Side-chain swaps in an antibody Fv against a DUF3168 protein

The target is a DUF3168 domain-containing protein from Paenibacillaceae: MEDMLIDAIYNTLKRDDQFMAFFGLSPSSPSESIVTRIVRGIEPDKAVTGKDVPMMLIYLKPGRFSRNYLVYEGKFCLDVYGKNRNQAKQIADRAFRLFHDQQIRDENYLSSLCSLAYEADFATGITGVKGYEIIFDVNYHRIN

The starting Fv has a heavy chain (HC) and a light chain (LC), each numbered sequentially: VH: EVTLKESGPALVKPTQTLTLTCTFSGFSLSTDVQVVGWIRQPPGKALEWLANILSSNIKFYNPSLKNRLTISKDTSKNQVVLTMTNMDPVDTATYYCARVDIDNFDVWGQGTMVTVSS VL: DIQMTQSPSSLSASVGDRVTITCLASEDIDDVLAWYQQKPGKAPKLLIYAADDLQSGVPSRFSGSGSGTDYTLTISSLQPEDFATYYCQQQNKIPPTFGGGTKVEIK

Every structure and every effect on binding described here is computed, not measured.

Design 1. Checked in silico, HC Ile58 to Leu looks like a large downgrade from the starting Fv, our first template. The isoleucine, in CDR-H2, rests against target Lys46, Val48, Leu57 and Tyr81, whereas the leucine variant has no reliable predicted pose. Leucine is just as large and similarly hydrophobic but branches one carbon farther out, so we can infer that shape matters here.

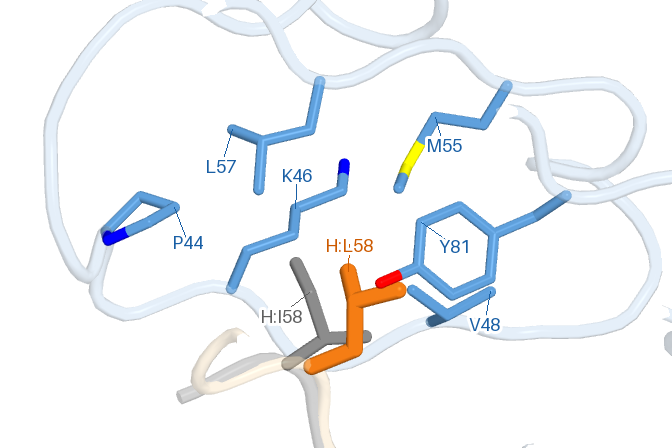
HC Ile58 to Leu, laid onto the template's pose near target Lys46, Val48, Leu57 and Tyr81, with the old side chain gray, the new one orange and target residues blue. The close-ups each come from a single predicted structure, whose polar contacts are dashed; the description keeps to bonds found in a majority of the models.

Design 2. Predicted binding after LC Gln91 to Trp is sharply reduced. In the template, this CDR-L3 glutamine lies against target Thr127 and makes a backbone hydrogen bond with it. With tryptophan, the Fv cannot be placed with confidence. The rigid double ring may be hard to accommodate beside this target loop.

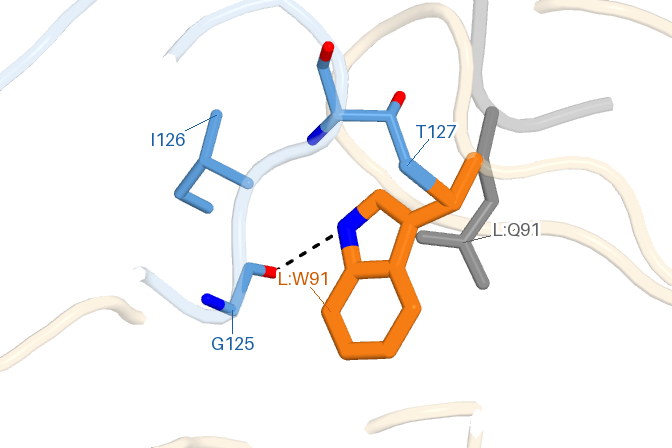
LC Gln91 to Trp, with target Gly125, Ile126 and Thr127.

Design 3. Once HC Phe60 to Met is made, the modelled interaction is severely undermined. The CDR-H2 phenylalanine gathers target Val48, Thr124, Ile126 and Val129 around its ring, linking separate stretches of the target chain. The methionine variant yields no dependable pose. A flexible side chain probably cannot replace that broad, flat surface, even though it is also nonpolar.

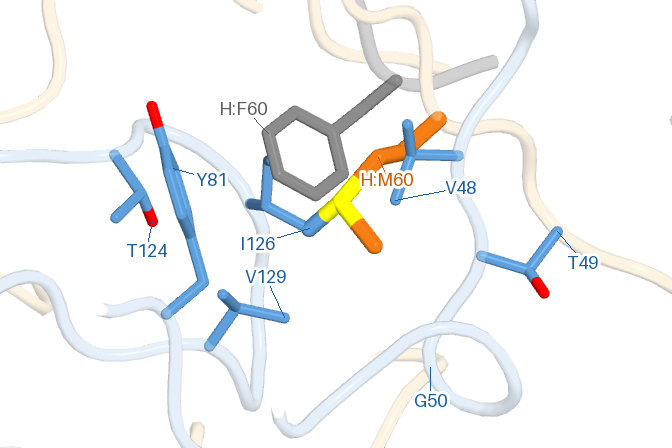
HC Phe60 to Met, with target Val48, Thr124, Ile126 and Val129.

Design 4. The LC Ile94 to Leu mutant looks like a step backward in the prediction, though a smaller one than the preceding swaps. The CDR-L3 isoleucine makes a hydrophobic contact with target Ile126, and with leucine the arrangement of the complex becomes uncertain. Branching may again decide how well two nonpolar surfaces meet.

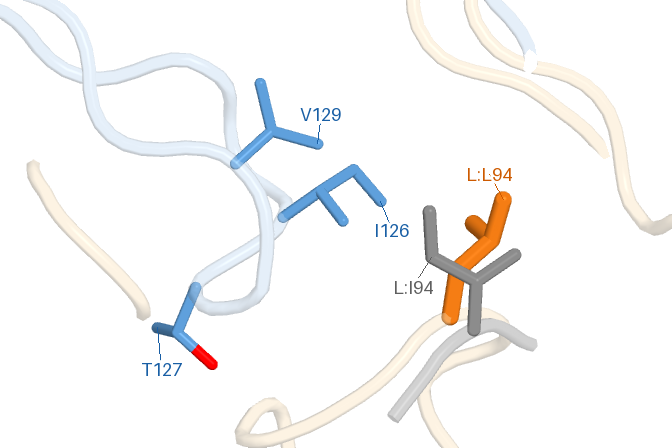
LC Ile94 to Leu, with target Ile126, Thr127 and Val129.

Design 5. By computation, HC Ile58 to Gln is a large downgrade. Isoleucine's packing against target Lys46, Val48, Leu57 and Tyr81 gives way to a complex too uncertain to interpret. A polar amide should suit this mostly nonpolar patch poorly. Since leucine also fares badly, however, the likelier lesson is that the site needs isoleucine's particular shape.

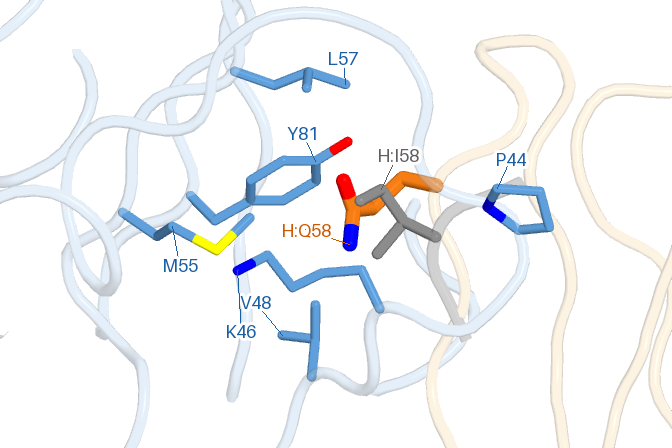
HC Ile58 to Gln, with target Lys46, Val48, Leu57 and Tyr81.

Design 6. After HC Lys59 to Glu, expected binding is greatly reduced. This CDR-H2 lysine forms a salt bridge with target Asp45 and touches target Ala47, while its backbone pairs with that of target Lys46 and Val48. No trustworthy pose emerges for glutamate. It could in principle keep the backbone bonds, so repulsion from target Asp45, in place of attraction, is the natural suspect.

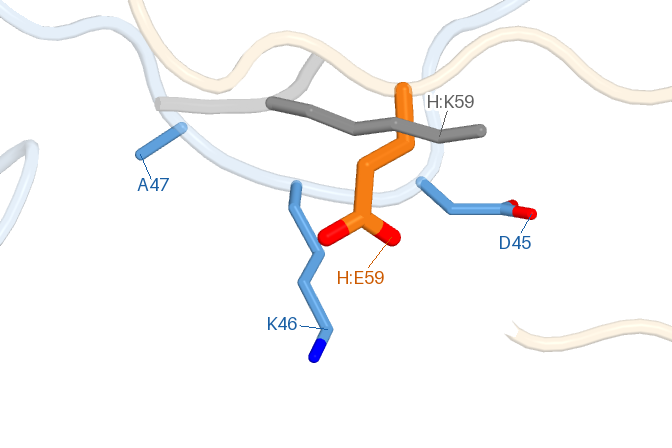
HC Lys59 to Glu, with target Asp45, Lys46 and Ala47.

Design 7. With HC Val33 to Ile in place, the predicted interaction is strengthened. Valine in CDR-H1 contacts target Phe122, and isoleucine keeps that contact while also reaching target Glu133. The extra carbon seems to extend the packing enough to outweigh a loss elsewhere, the hydrogen bond from HC Asn52 to the backbone of target Gly125. This design becomes the template.

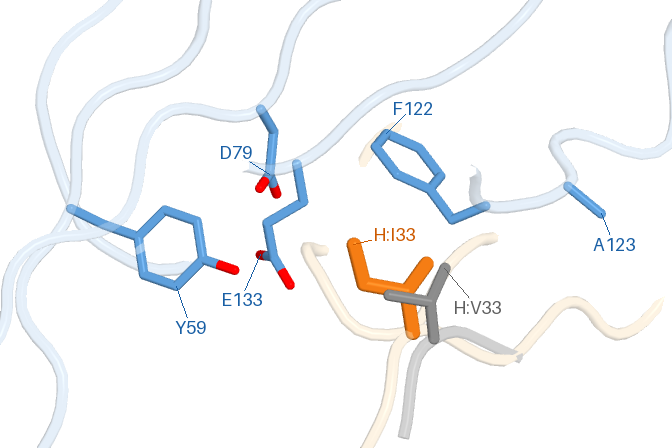
HC Val33 to Ile, with target Phe122 and Glu133.

Design 8. The LC Gln91 to Tyr mutant looks like a wash in the prediction. Tyrosine keeps the backbone-to-backbone hydrogen bond with target Thr127 but drops glutamine's additional bond to that residue. Meanwhile, LC Asn92 gains a backbone pairing with target Gly128, and HC Asp103 loses contact with target Thr127. These changes plausibly cancel, and they show that the tryptophan result does not extend to every aromatic ring. The template keeps glutamine.

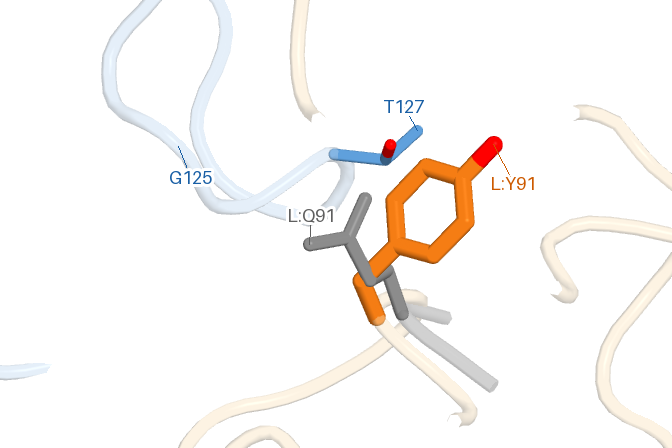
LC Gln91 to Tyr, with target Gly125 and Thr127.

Design 9. Checked together in silico, HC Asn57 to Asp and LC Pro96 to Tyr look like a major downgrade. The CDR-H2 asparagine hydrogen-bonds to the backbone of target Glu43 and Pro44, and the CDR-L3 proline leans on target Ile126. The variant's contacts cannot be assigned reliably. Aspartate lacks the amide's hydrogen-bond donor and brings negative charge toward an acidic loop, while tyrosine is much bulkier than proline. Either swap could be responsible.

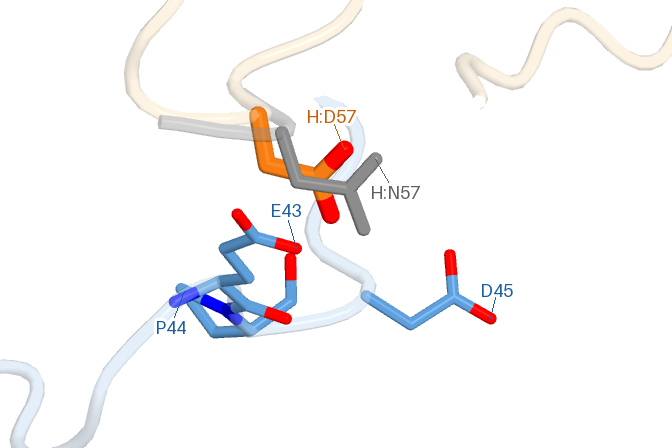
HC Asn57 to Asp, laid onto the template's pose near target Glu43, Pro44 and Asp45.

Design 10. Computed binding after HC Ser55 to Tyr and LC Gln91 to His falls steeply. The CDR-H2 serine only grazes target Glu43, while the glutamine hydrogen-bonds with target Thr127. The double mutant has no convincing pose. Since LC position 91 accepts tyrosine, it is tempting to blame the added bulk at HC position 55, but histidine has different chemistry and neither swap is tested alone.

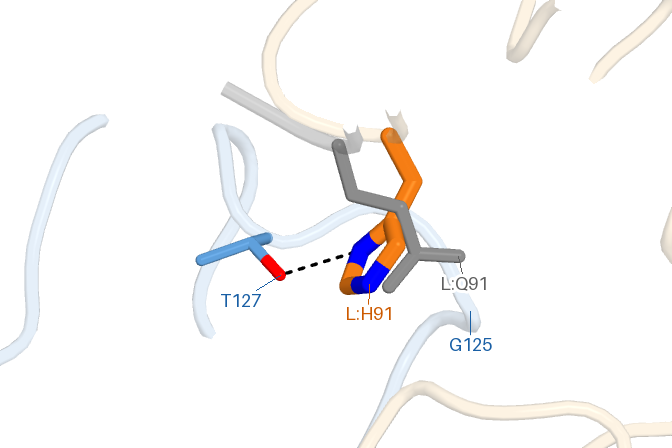
LC Gln91 to His, with target Gly125 and Thr127.

Design 11. Once HC Asn52 to Asp and HC Ser56 to Asn are made, the modelled interaction is badly undermined. In the template, these CDR-H2 residues hydrogen-bond to the backbone of target Thr124 and to target Tyr81, respectively. Afterward, the placement of the Fv is in doubt. An added charge or a longer side chain could each upset close polar contacts, and we cannot separate the two effects.

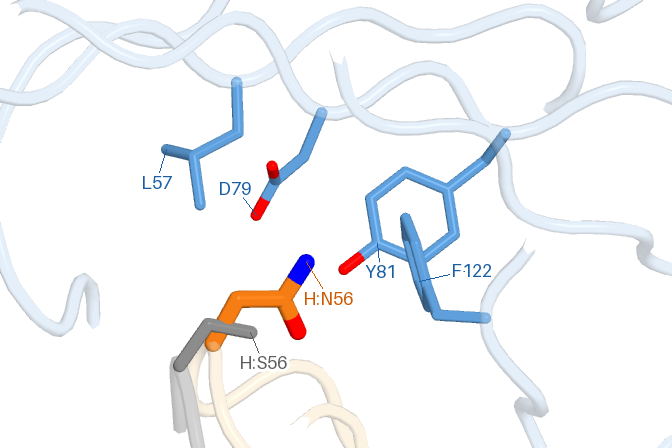
HC Ser56 to Asn, laid onto the template's pose near target Asp79, Tyr81 and Phe122.

Design 12. The mutant combining HC Asp32 to Gly with LC Val32 to Tyr looks like an improvement in predicted binding. Neither aspartate nor glycine in CDR-H1 holds a lasting contact with the target, and both valine and tyrosine in CDR-L1 touch target Thr127. HC Ser56 even loses its hydrogen bond to target Tyr81. The contacts therefore do not explain the gain, and neither swap can take sole credit. Both enter the template.

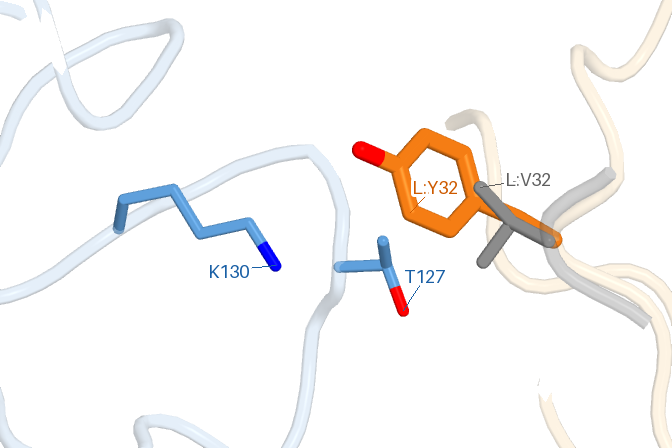
LC Val32 to Tyr, with target Thr127 and Lys130.

Design 13. In silico, HC Asn57 to Tyr comes out as a large downgrade. Asparagine nestles against target Glu43 and Pro44 and hydrogen-bonds to their backbone, whereas tyrosine leaves the pose unresolved. A small neutral amide appears to suit this loop, a reading that also fits the aspartate in design 9, although that swap had a companion.

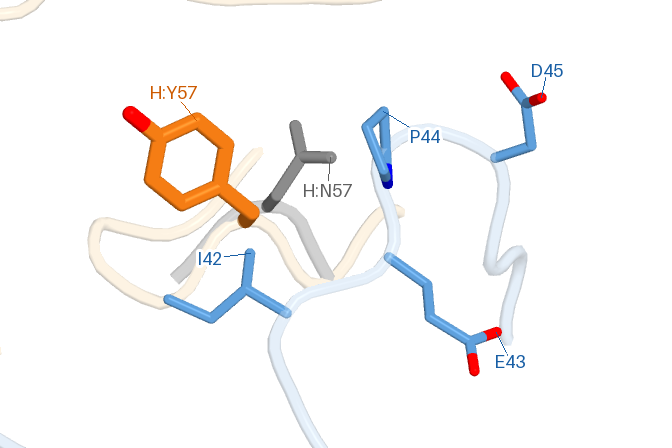
HC Asn57 to Tyr, with target Glu43, Pro44 and Asp45.

Design 14. After HC Ile102 to Lys, predicted binding is improved. Either side chain at this CDR-H3 position merely brushes target Ala123. The change appears next door, where HC Asp103 gains packing against target Ala123 and Gly125 and a hydrogen bond to the latter's backbone. Lysine may therefore act indirectly, by letting its loop settle closer to the target. The swap is carried into the template.

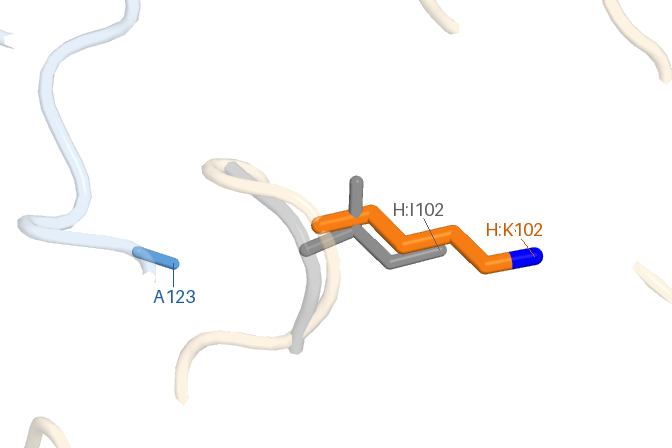
HC Ile102 to Lys, with target Ala123.

Design 15. With HC Lys59 to Met and HC Phe60 to Tyr both made, the computed interaction is greatly weakened. The template has lysine's salt bridge to target Asp45 and phenylalanine's contacts with target Val48, Tyr81, Thr124, Ile126 and Val129, while the variant lacks a credible pose. Methionine cannot form a salt bridge, and tyrosine may push a hydroxyl into largely nonpolar surroundings. Both positions were sensitive before, so either swap may contribute.

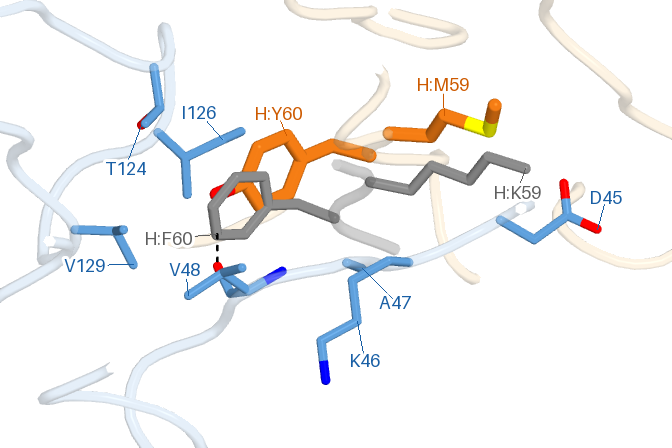
HC Lys59 to Met and HC Phe60 to Tyr, with target Asp45, Val48, Thr124, Ile126 and Val129.

Design 16. The HC Asp103 to Arg mutant looks like a long step backward in the prediction. This CDR-H3 aspartate forms a salt bridge with target Lys130, hydrogen-bonds to the backbone of target Thr124 and Gly125, and fits against target Ala123, Gly125 and Thr127. Arginine instead puts a positive charge near target Lys130. Repulsion and the loss of that network probably account for the drop, and the template keeps aspartate.

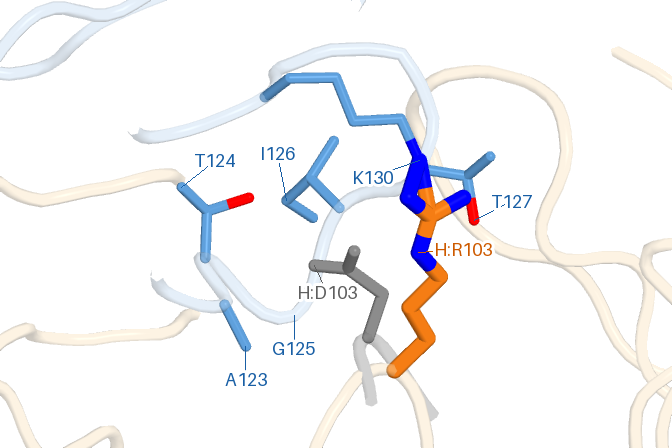
HC Asp103 to Arg, with target Ala123 through Thr127 and Lys130.

The best of the series is design 14, which carries HC Asp32 to Gly, HC Val33 to Ile, HC Ile102 to Lys and LC Val32 to Tyr. It ranks far above the start in predicted binding, with moderate confidence in its modelled interface.

Its sequence is: VH: EVTLKESGPALVKPTQTLTLTCTFSGFSLSTGIQVVGWIRQPPGKALEWLANILSSNIKFYNPSLKNRLTISKDTSKNQVVLTMTNMDPVDTATYYCARVDKDNFDVWGQGTMVTVSS VL: DIQMTQSPSSLSASVGDRVTITCLASEDIDDYLAWYQQKPGKAPKLLIYAADDLQSGVPSRFSGSGSGTDYTLTISSLQPEDFATYYCQQQNKIPPTFGGGTKVEIK

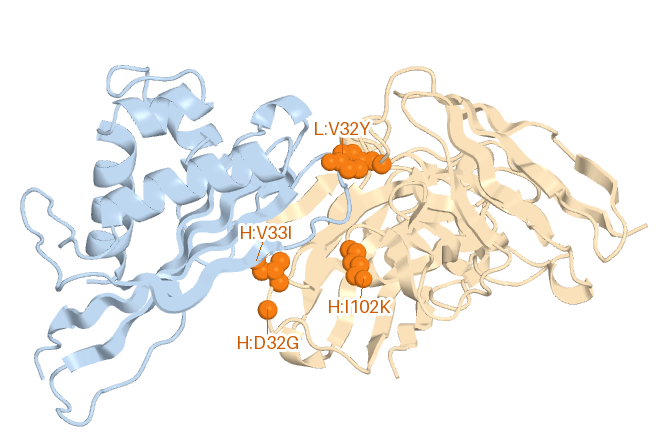
The whole final complex, with the target pale blue, the Fv pale orange and side chains that differ from the start as orange spheres.

What does this target want from a binder? Along target residues 43 to 48, the predictions favor a closely fitted CDR-H2: a small neutral amide at HC 57, isoleucine at HC 58, a positive charge at HC 59 facing target Asp45, and phenylalanine at HC 60, which also reaches target Ile126.

Along target residues 122 to 130, they favor aspartate at HC 103 opposite target Lys130, isoleucine at HC 33 against target Phe122, and isoleucine at LC 94 against target Ile126. LC 91 accepts glutamine or tyrosine. Lysine at HC 102 seems to help through its neighbor, while glycine at HC 32 and tyrosine at LC 32 are supported only as a pair.

The predictions argue against reversing the charge at HC 59 or HC 103, placing tyrosine at HC 57 or tryptophan at LC 91, and treating hydrophobic side chains as interchangeable at HC 58, HC 60 or LC 94. They favor keeping that core intact and adjusting the lightly engaged positions around it.